The target is a HigA-family addiction module antidote protein from Chloroflexota, possibly a single domain of it. All structures and binding effects described here come from prediction, not measurement.

Target sequence: MATEVFESGPVDAPVHPGEILGEELEARGLSPRELALQMGRPARAIVEIVRCRRAISPTTALDLERVLGVPARLWMNLQAFYSLDMARLRRENTA

Starting design: SNNEKIARKIEELAKALEEDDAEEAIEVISELMLNSHVSHKMKKILAGILVILYTLVEKGELPDEEEKEELKEFLEELEEVFKEEVEAAQ

In silico complex, binder last:
Amino acid sequence: MATEVFESGPVDAPVHPGEILGEELEARGLSPRELALQMGRPARAIVEIVRCRRAISPTTALDLERVLGVPARLWMNLQAFYSLDMARLRRENTA
Amino acid sequence: SNNEKIARKIEELAKALEEDDAEEAIEVISELMLNSHVSHKMKKILAGILVILYTLVEKGELPDEEEKEELKEFLEELEEVFKEEVEAAQ
Repeated sequence: MATEVFESGPVDAPVHPGEILGEELEARGLSPRELALQMGRPARAIVEIVRCRRAISPTTALDLERVLGVPARLWMNLQAFYSLDMARLRRENTA
Repeated sequence: SNNEKIARKIEELAKALEEDDAEEAIEVISELMLNSHVSHKMKKILAGILVILYTLVEKGELPDEEEKEELKEFLEELEEVFKEEVEAAQ
């Protein structure tokens, strides 16, 4: 099954939490691969999040909190904001 | 108007940050994050503020001087982006 990836321009697109994770990693000088290693997760999973192709799950949010010190509830709230924005856009486009 | 509602929320955010009320600031930002008329660019700035605020609340700490300056810079950027967007829509 092909997974649709919505890579949107900055102006009109919902903010994916991967954008924020990417900025956080950049500020720390940490690659997605290095983060994945510290989390005990495959590098591909983290790369896909940073590229806005994968949602942040609760398990991932807890691992991000452990490794980065940024609370899991921030990640889950950012994911919820994104998911709601995407759902609203889909409903507007089909109405 | 949608712009008037957003302007009021930005003022509420500014006040909460000045008062070091991270929990109130988080509530105001969450409302802005859920507002469909707030631009992608503004939501990215707001999310940057949330990273700082959630970390402070989790630690039970007030912001130090470096964190206060960082929050101030984000707020100034947010206000400037909003002003530019309102002017562009007129």

The starting design is a 90-residue helical minibinder. From its second helix, Ser30, Met33 and Leu34 gather around target Phe81. Its third helix presents a polar stretch, where His40, Lys43 and Lys44 meet target Glu19, Asp85 and Glu23. Further along, binder Ala47, Leu50, Val51 and Tyr54 cover a nonpolar patch formed by target Ile20, Val70, Pro71 and Leu74, while binder Glu58 pairs with target Arg73.

## Variant 1

Versus the starting design, the H40L, A47L and L50K variant is probably a far weaker binder. It cannot be placed reliably, so explanations rest on the old contacts. Leucine cannot make the hydrogen bonds from binder His40 to target Glu19 and the Ala13 backbone. Position 47 gains bulk against target Ile20, and position 50 brings a charge to nonpolar target Leu74.

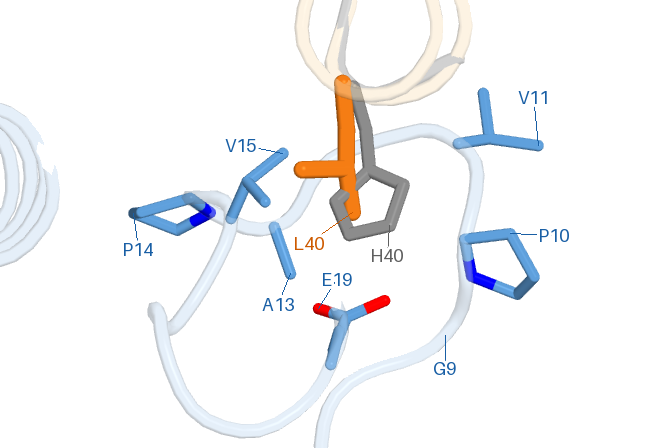
H40L is laid onto the earlier pose near target Ala13, Val15 and Glu19, with the old side chain gray, the new one orange and target residues blue. Dashes in these pictures mark polar contacts in a single prediction; some don't hold up in repeat predictions, and the text doesn't count them.

## Variant 2

Given S39Y and Y54D, predicted binding drops sharply. Binder position 39 only grazes the target either way. Binder Tyr54 lies across target Pro71, Arg73 and Leu74 and hydrogen-bonds to Asn77. Aspartate forms a salt bridge with Arg73 but gives up Pro71 and Asn77, suggesting that an ion pair cannot replace the ring's broad coverage.

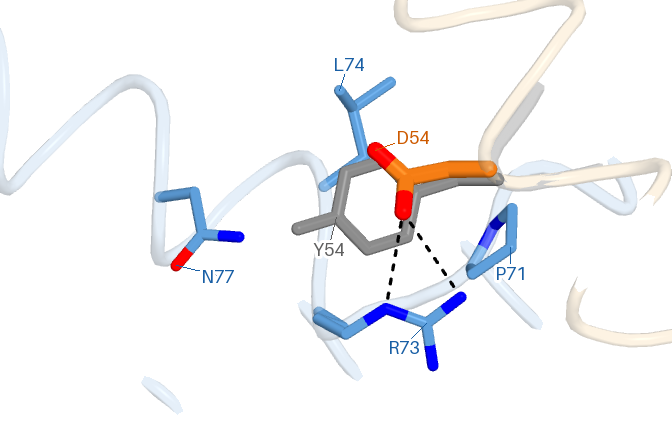
Y54D is shown with target Pro71, Arg73, Leu74 and Asn77.

## Variant 3

S30T and A47R modify the binder, and its predicted affinity falls steeply. Binder Thr30 keeps the contact with target Phe81. Binder Arg47 extends over target Val15, Ile20 and Leu78, and the pose shifts, separating binder His40 from target Glu19 and binder Val51 from target Val70. A long, charged side chain probably fits this nonpolar spot poorly.

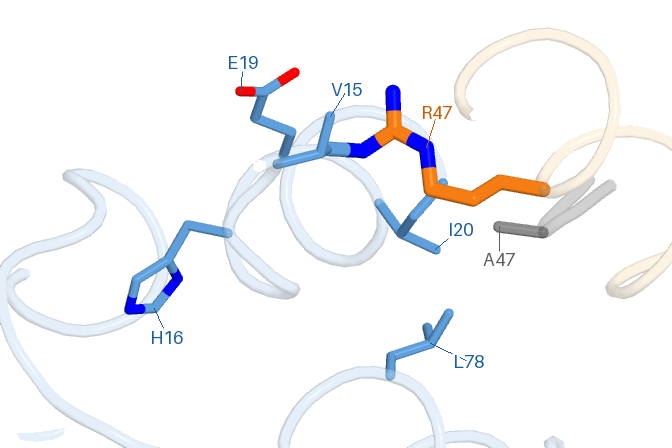
A47R is shown with target Val15, Ile20 and Leu78.

## Variant 4

Versus the starting design, the S30T and H40R variant is probably the stronger binder, and it becomes the current lead. Binder Arg40 turns the hydrogen bond with target Glu19 into a salt bridge, keeps the bond to the Ala13 backbone and reaches Val11 and Asp12. Arginine's charge and several donors suit an acidic site lined with backbone carbonyls. Binder Thr30 still meets target Phe81, and the two contributions are not separated.

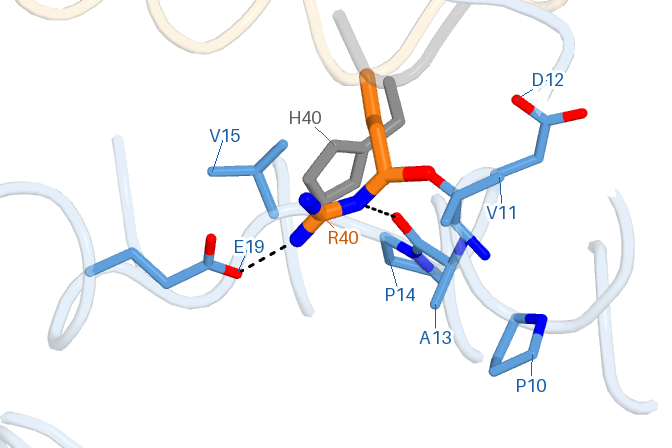
H40R is shown with target Val11, Asp12, Ala13, Val15 and Glu19.

## Variant 5

With L34Q and T55I, modelled binding stays about level, and neither mutation is kept. Binder Gln34 rests against target Phe81 as leucine does. Binder Ile55 makes firmer contact with target Val70 than threonine does, without evident net benefit.

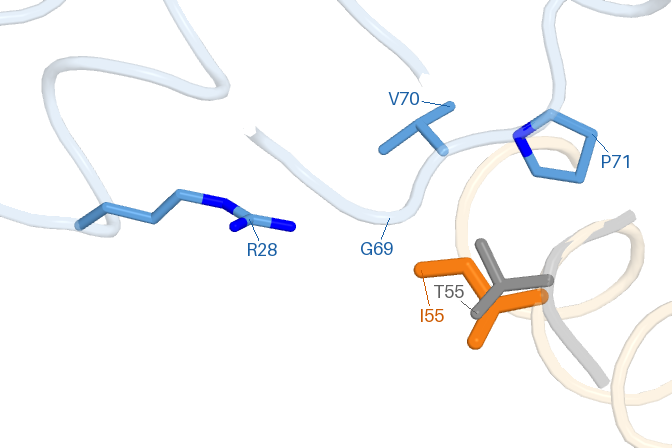
T55I is shown with target Gly69, Val70 and Pro71.

## Variant 6

K44E and E58L alter the current lead, and its computed affinity falls a long way. Binder Lys44 forms salt bridges with target Glu19 and Glu23, whereas glutamate sets a negative charge beside both. Binder Leu58 preserves the contact with target Pro71, so repulsion at position 44 is the likelier cause.

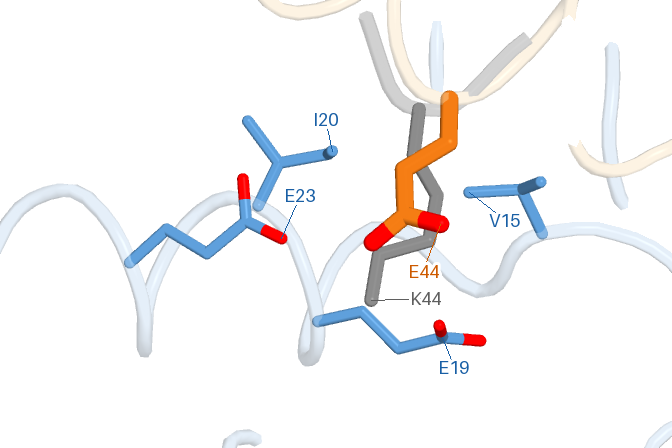
K44E is shown with target Val15, Glu19, Ile20 and Glu23.

## Variant 7

Versus the current lead, the K44Y, Y54Q and E58R variant is probably much weaker. Binder Tyr44 trades the salt bridges for contacts with target Ile20, Leu74 and Glu24. Binder Gln54 keeps the hydrogen bond to target Asn77 but leaves Pro71 and Leu74, and binder Arg58 faces the like charge of target Arg73. The pose shifts, pulling binder Leu50 off target Leu74. Any of the mutations could contribute.

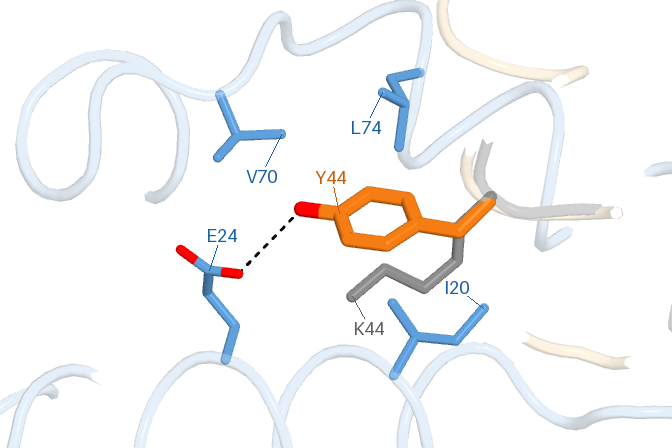
K44Y is shown with target Ile20, Glu24, Val70 and Leu74, with the old binder laid onto the new pose.

## Variant 8

Given N2P, S36A and E58A, predicted binding rises, and this variant becomes the current lead. Binder Ala36 settles against target Arg88, which serine only brushes. Binder Ala58 loosens the contact with target Pro71 but removes a negative charge near target Glu65. Binder Pro2 has no lasting target contact. Closer packing and reduced repulsion are both plausible, though neither is isolated.

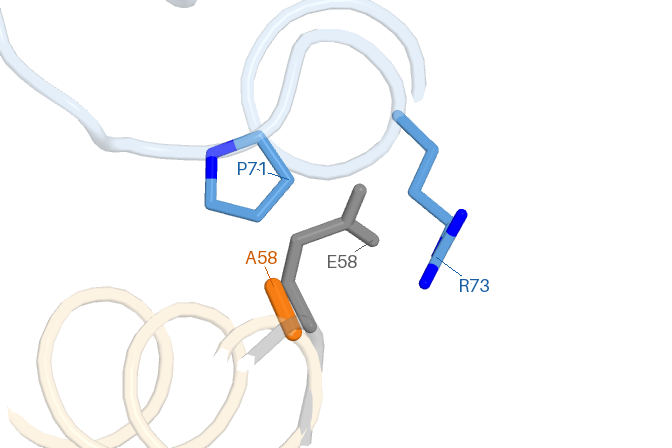
E58A is shown with target Pro71 and Arg73.

## Variant 9

E27D and F74Y change the binder, and its expected affinity holds roughly steady. Both substitutions are conservative, and neither binder position engages the target consistently before or after. They are not carried forward.

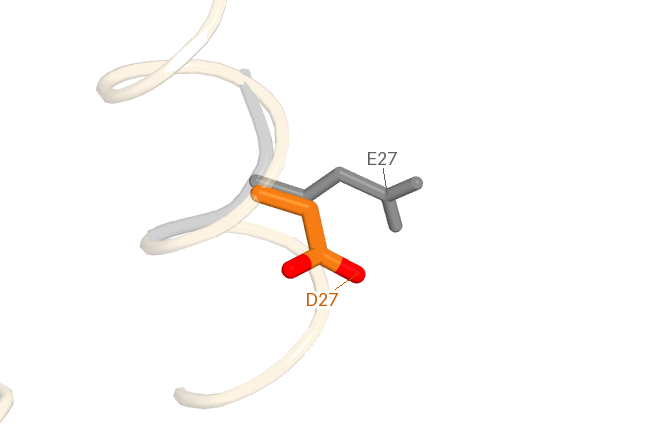
E27D is shown with no target residue close enough to draw.

## Variant 10

Versus the current lead, the K43L, K44W and L50T variant is probably a far weaker binder. Its placement is uncertain. The mutations remove the binder lysines that pair with target Asp85, Glu19 and Glu23, and put a shorter, more polar residue opposite target Leu74. Both charge pairing and packing may suffer.

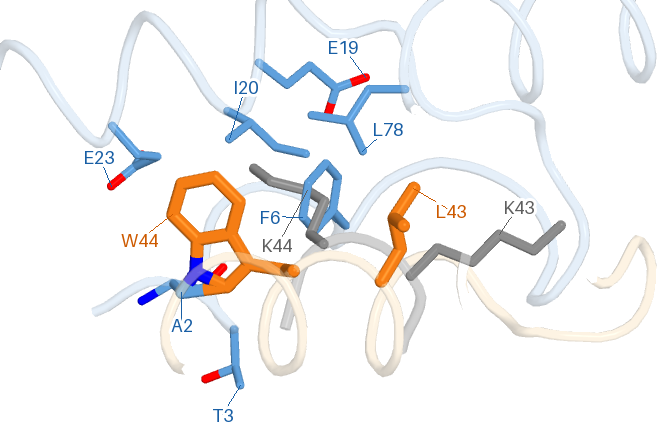
K44W and K43L are shown with target residues including Glu19, Ile20, Glu23 and Leu78.

## Variant 11

With R40I, L50M and V51I, modelled binding drops heavily. Binder Ile40 still touches the target loop at Asp12 and Pro14, but loses arginine's backbone hydrogen bonds and its salt bridge to Glu19. Binder Met50 adds target Phe81, while binder Ile51 exchanges target Val70 for Glu24; both retain target Leu74. The lost polar contacts offer the simplest explanation, although the altered packing may also matter.

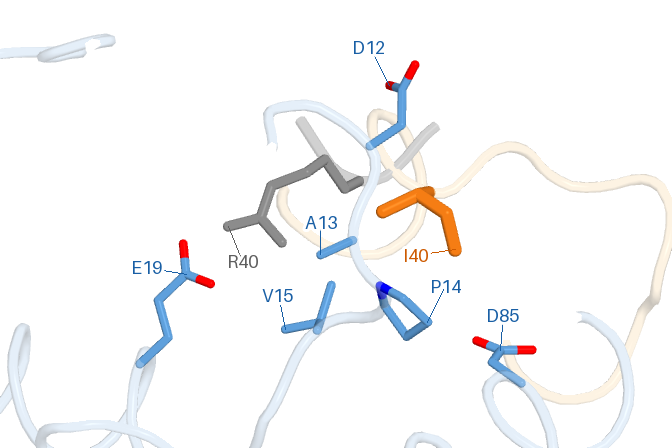
R40I is shown with target Asp12, Pro14, Glu19 and Asp85.

## Variant 12

K44Y and L50H modify the current lead, and predicted affinity falls greatly. Binder Tyr44 lies against target Val15 and Ile20 and hydrogen-bonds to Glu23, but cannot form salt bridges. Binder His50 sets a polar ring against target Leu74 and Phe81. The added contact apparently does not make up for the poorer chemical match.

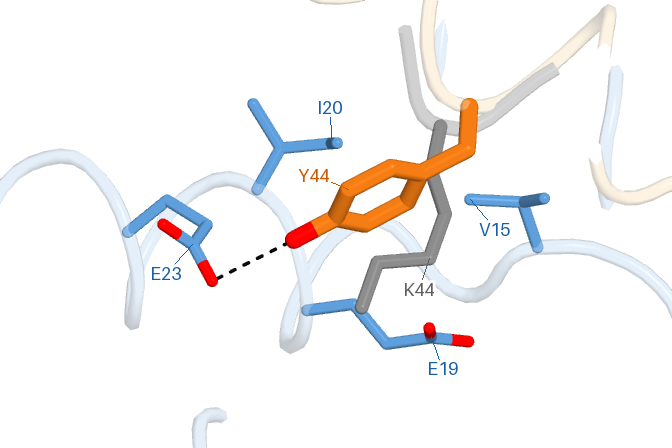
K44Y is shown with target Val15, Glu19, Ile20 and Glu23.

## Variant 13

Versus the current lead, the R40H, A47N and Y54T variant is probably much weaker. No dependable bound arrangement emerges. Binder position 40 gives up the charge that pairs with target Glu19, position 47 offers a larger, polar group to target Ile20, and position 54 loses the ring spanning target Pro71 to Leu74. Their separate effects are unknown.

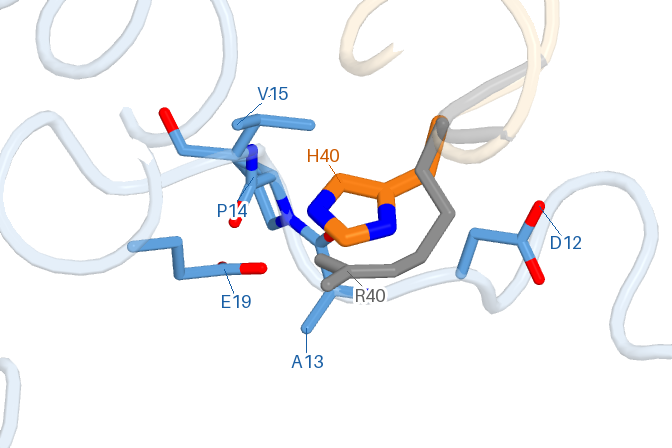
R40H is laid onto the earlier pose near target Asp12, Ala13, Val15 and Glu19.

## Variant 14

Given A47S and G48L, computed binding rises, making this variant the current lead. Binder Ser47 touches target Ile20 as alanine does. Binder Gly48 has no stable target contact, whereas leucine reaches target Ile20 and Glu23, plausibly extending the nonpolar interface while favoring the helix. The gain comes despite binder Lys44 releasing target Glu19 to lie along Glu23, and binder Lys43 nearing the like charge of target Arg88.

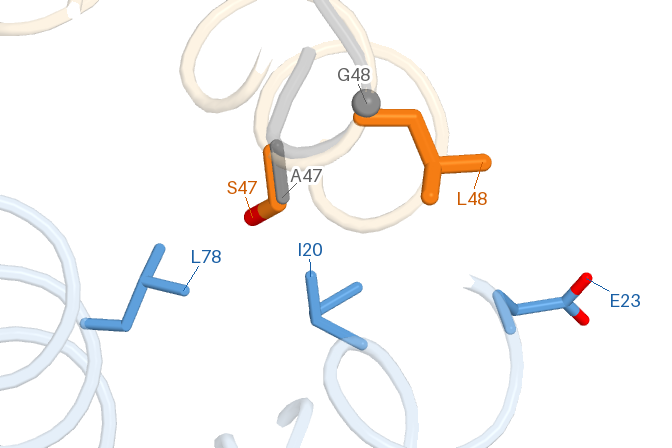
A47S and G48L are shown with target Ile20, Glu23 and Leu78.

## Variant 15

E18G and S47A alter the binder, and predicted affinity holds about steady, so the current lead stays. Binder position 18 does not engage the target, and either small residue at 47 meets target Ile20. Since restoring alanine appears to cost little, G48L probably accounts for the previous gain.

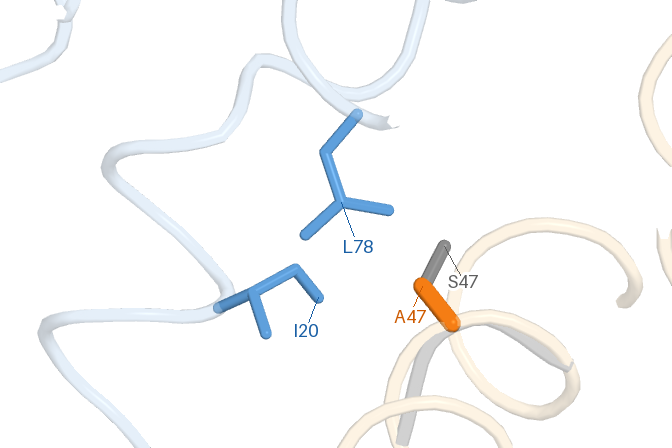
S47A is shown with target Ile20 and Leu78.

## Variant 16

Versus the current lead, the R40I and L50I variant is probably far weaker. Binder Ile40 again forfeits the bonds to target Glu19 and the Ala13 backbone. Binder Ile50 only skims target Leu74, suggesting that side-chain shape matters even between isomers. Binder Leu48 and Val51 also lose target Ile20 and Val70, respectively, although binder Lys44 regains target Glu19.

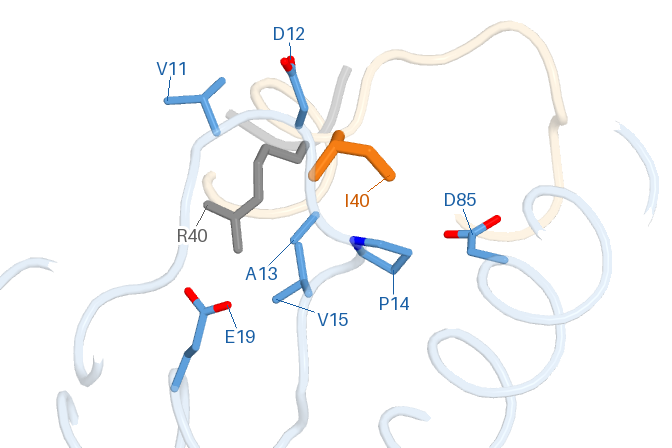
R40I is shown with target Asp12, Ala13, Pro14 and Glu19.

## Variant 17

With K43N, K44R and V51A, expected binding drops markedly. Binder Arg44 forms salt bridges with both target Glu19 and Glu23, so the trouble may lie elsewhere. Binder Asn43 touches target Val15 but loses the pairing with Asp85, and binder Ala51 leaves target Val70 and scarcely reaches Leu74. Binder Thr30 and Ala36 also lose target Phe81 and Arg88, respectively.

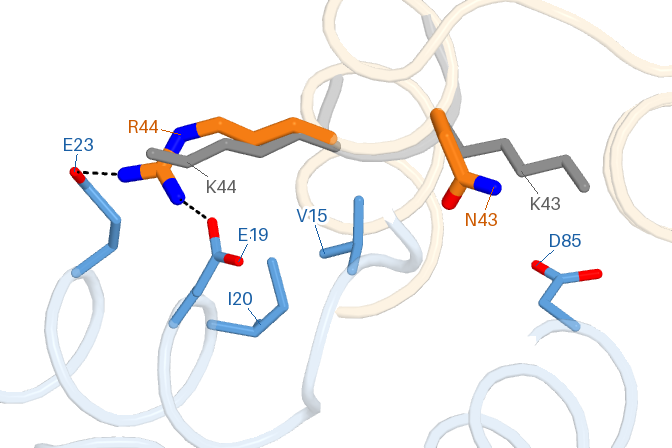
K44R and K43N are shown with target Val15, Glu19, Glu23 and Asp85.

## Variant 18

M33Y and K44N modify the current lead, and modelled affinity falls sharply. Binder Tyr33 stays against target Phe81, while binder Asn44 reduces the salt bridge with target Glu23 to a hydrogen bond. Binder Ala36 and Arg40 lose contact with target Arg88 and Asp12, respectively. The missing charge is a plausible cause, but the bulk at position 33 may contribute.

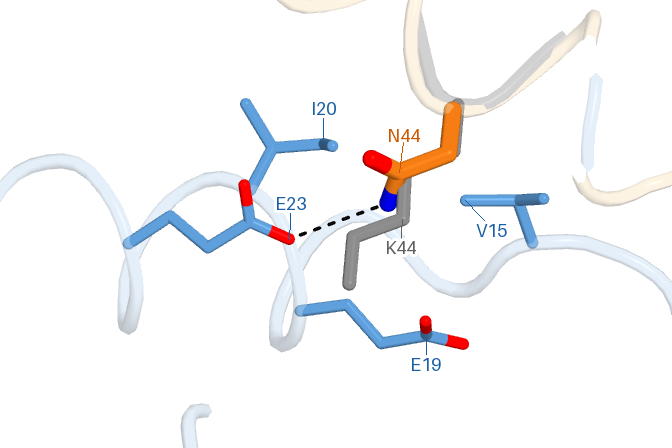
K44N is shown with target Val15, Glu19, Ile20 and Glu23.

## The resulting design

The best design overall is variant 14, which carries N2P, S30T, S36A, H40R, A47S, G48L and E58A. It is predicted to bind far more strongly than the starting design, with a confidently modelled interface.

Final design: SPNEKIARKIEELAKALEEDDAEEAIEVITELMLNAHVSRKMKKILSLILVILYTLVAKGELPDEEEKEELKEFLEELEEVFKEEVEAAQ

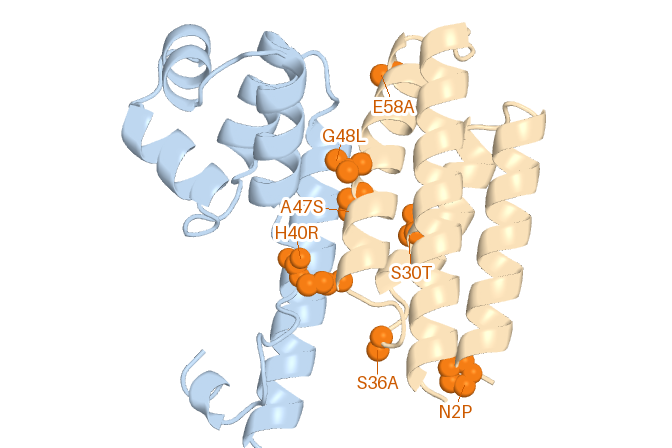
The final complex is shown with the target pale blue, the binder pale orange and side chains that differ from the start as orange spheres.

## What this target wants

The predictions favor positive charge facing the target's acidic residues: binder Arg40 for Glu19 and the neighboring loop backbone, Lys43 for Asp85, and Lys44 for Glu23. Every variant that removes one of these charges is predicted to be much weaker, though each includes other mutations.

On the nonpolar patch, they favor a close fit. Binder position 47 suits alanine or serine against target Ile20, with Leu48 covering that residue too. Binder Leu50 and Val51 fit target Leu74 and Val70, and Tyr54 combines broad packing with a hydrogen bond to target Asn77. At the edges, binder Thr30, Met33 and Leu34 surround target Phe81, with glutamine apparently tolerated at 34. Alanines at binder positions 36 and 58 sit well against target Arg88 and Pro71.

The predictions argue against an acid at binder position 44, larger residues at 47, and replacing Leu50, Val51 or Tyr54, even conservatively at 50 and 51. New contacts appear worthwhile when they leave the main charge pairing and core packing in place.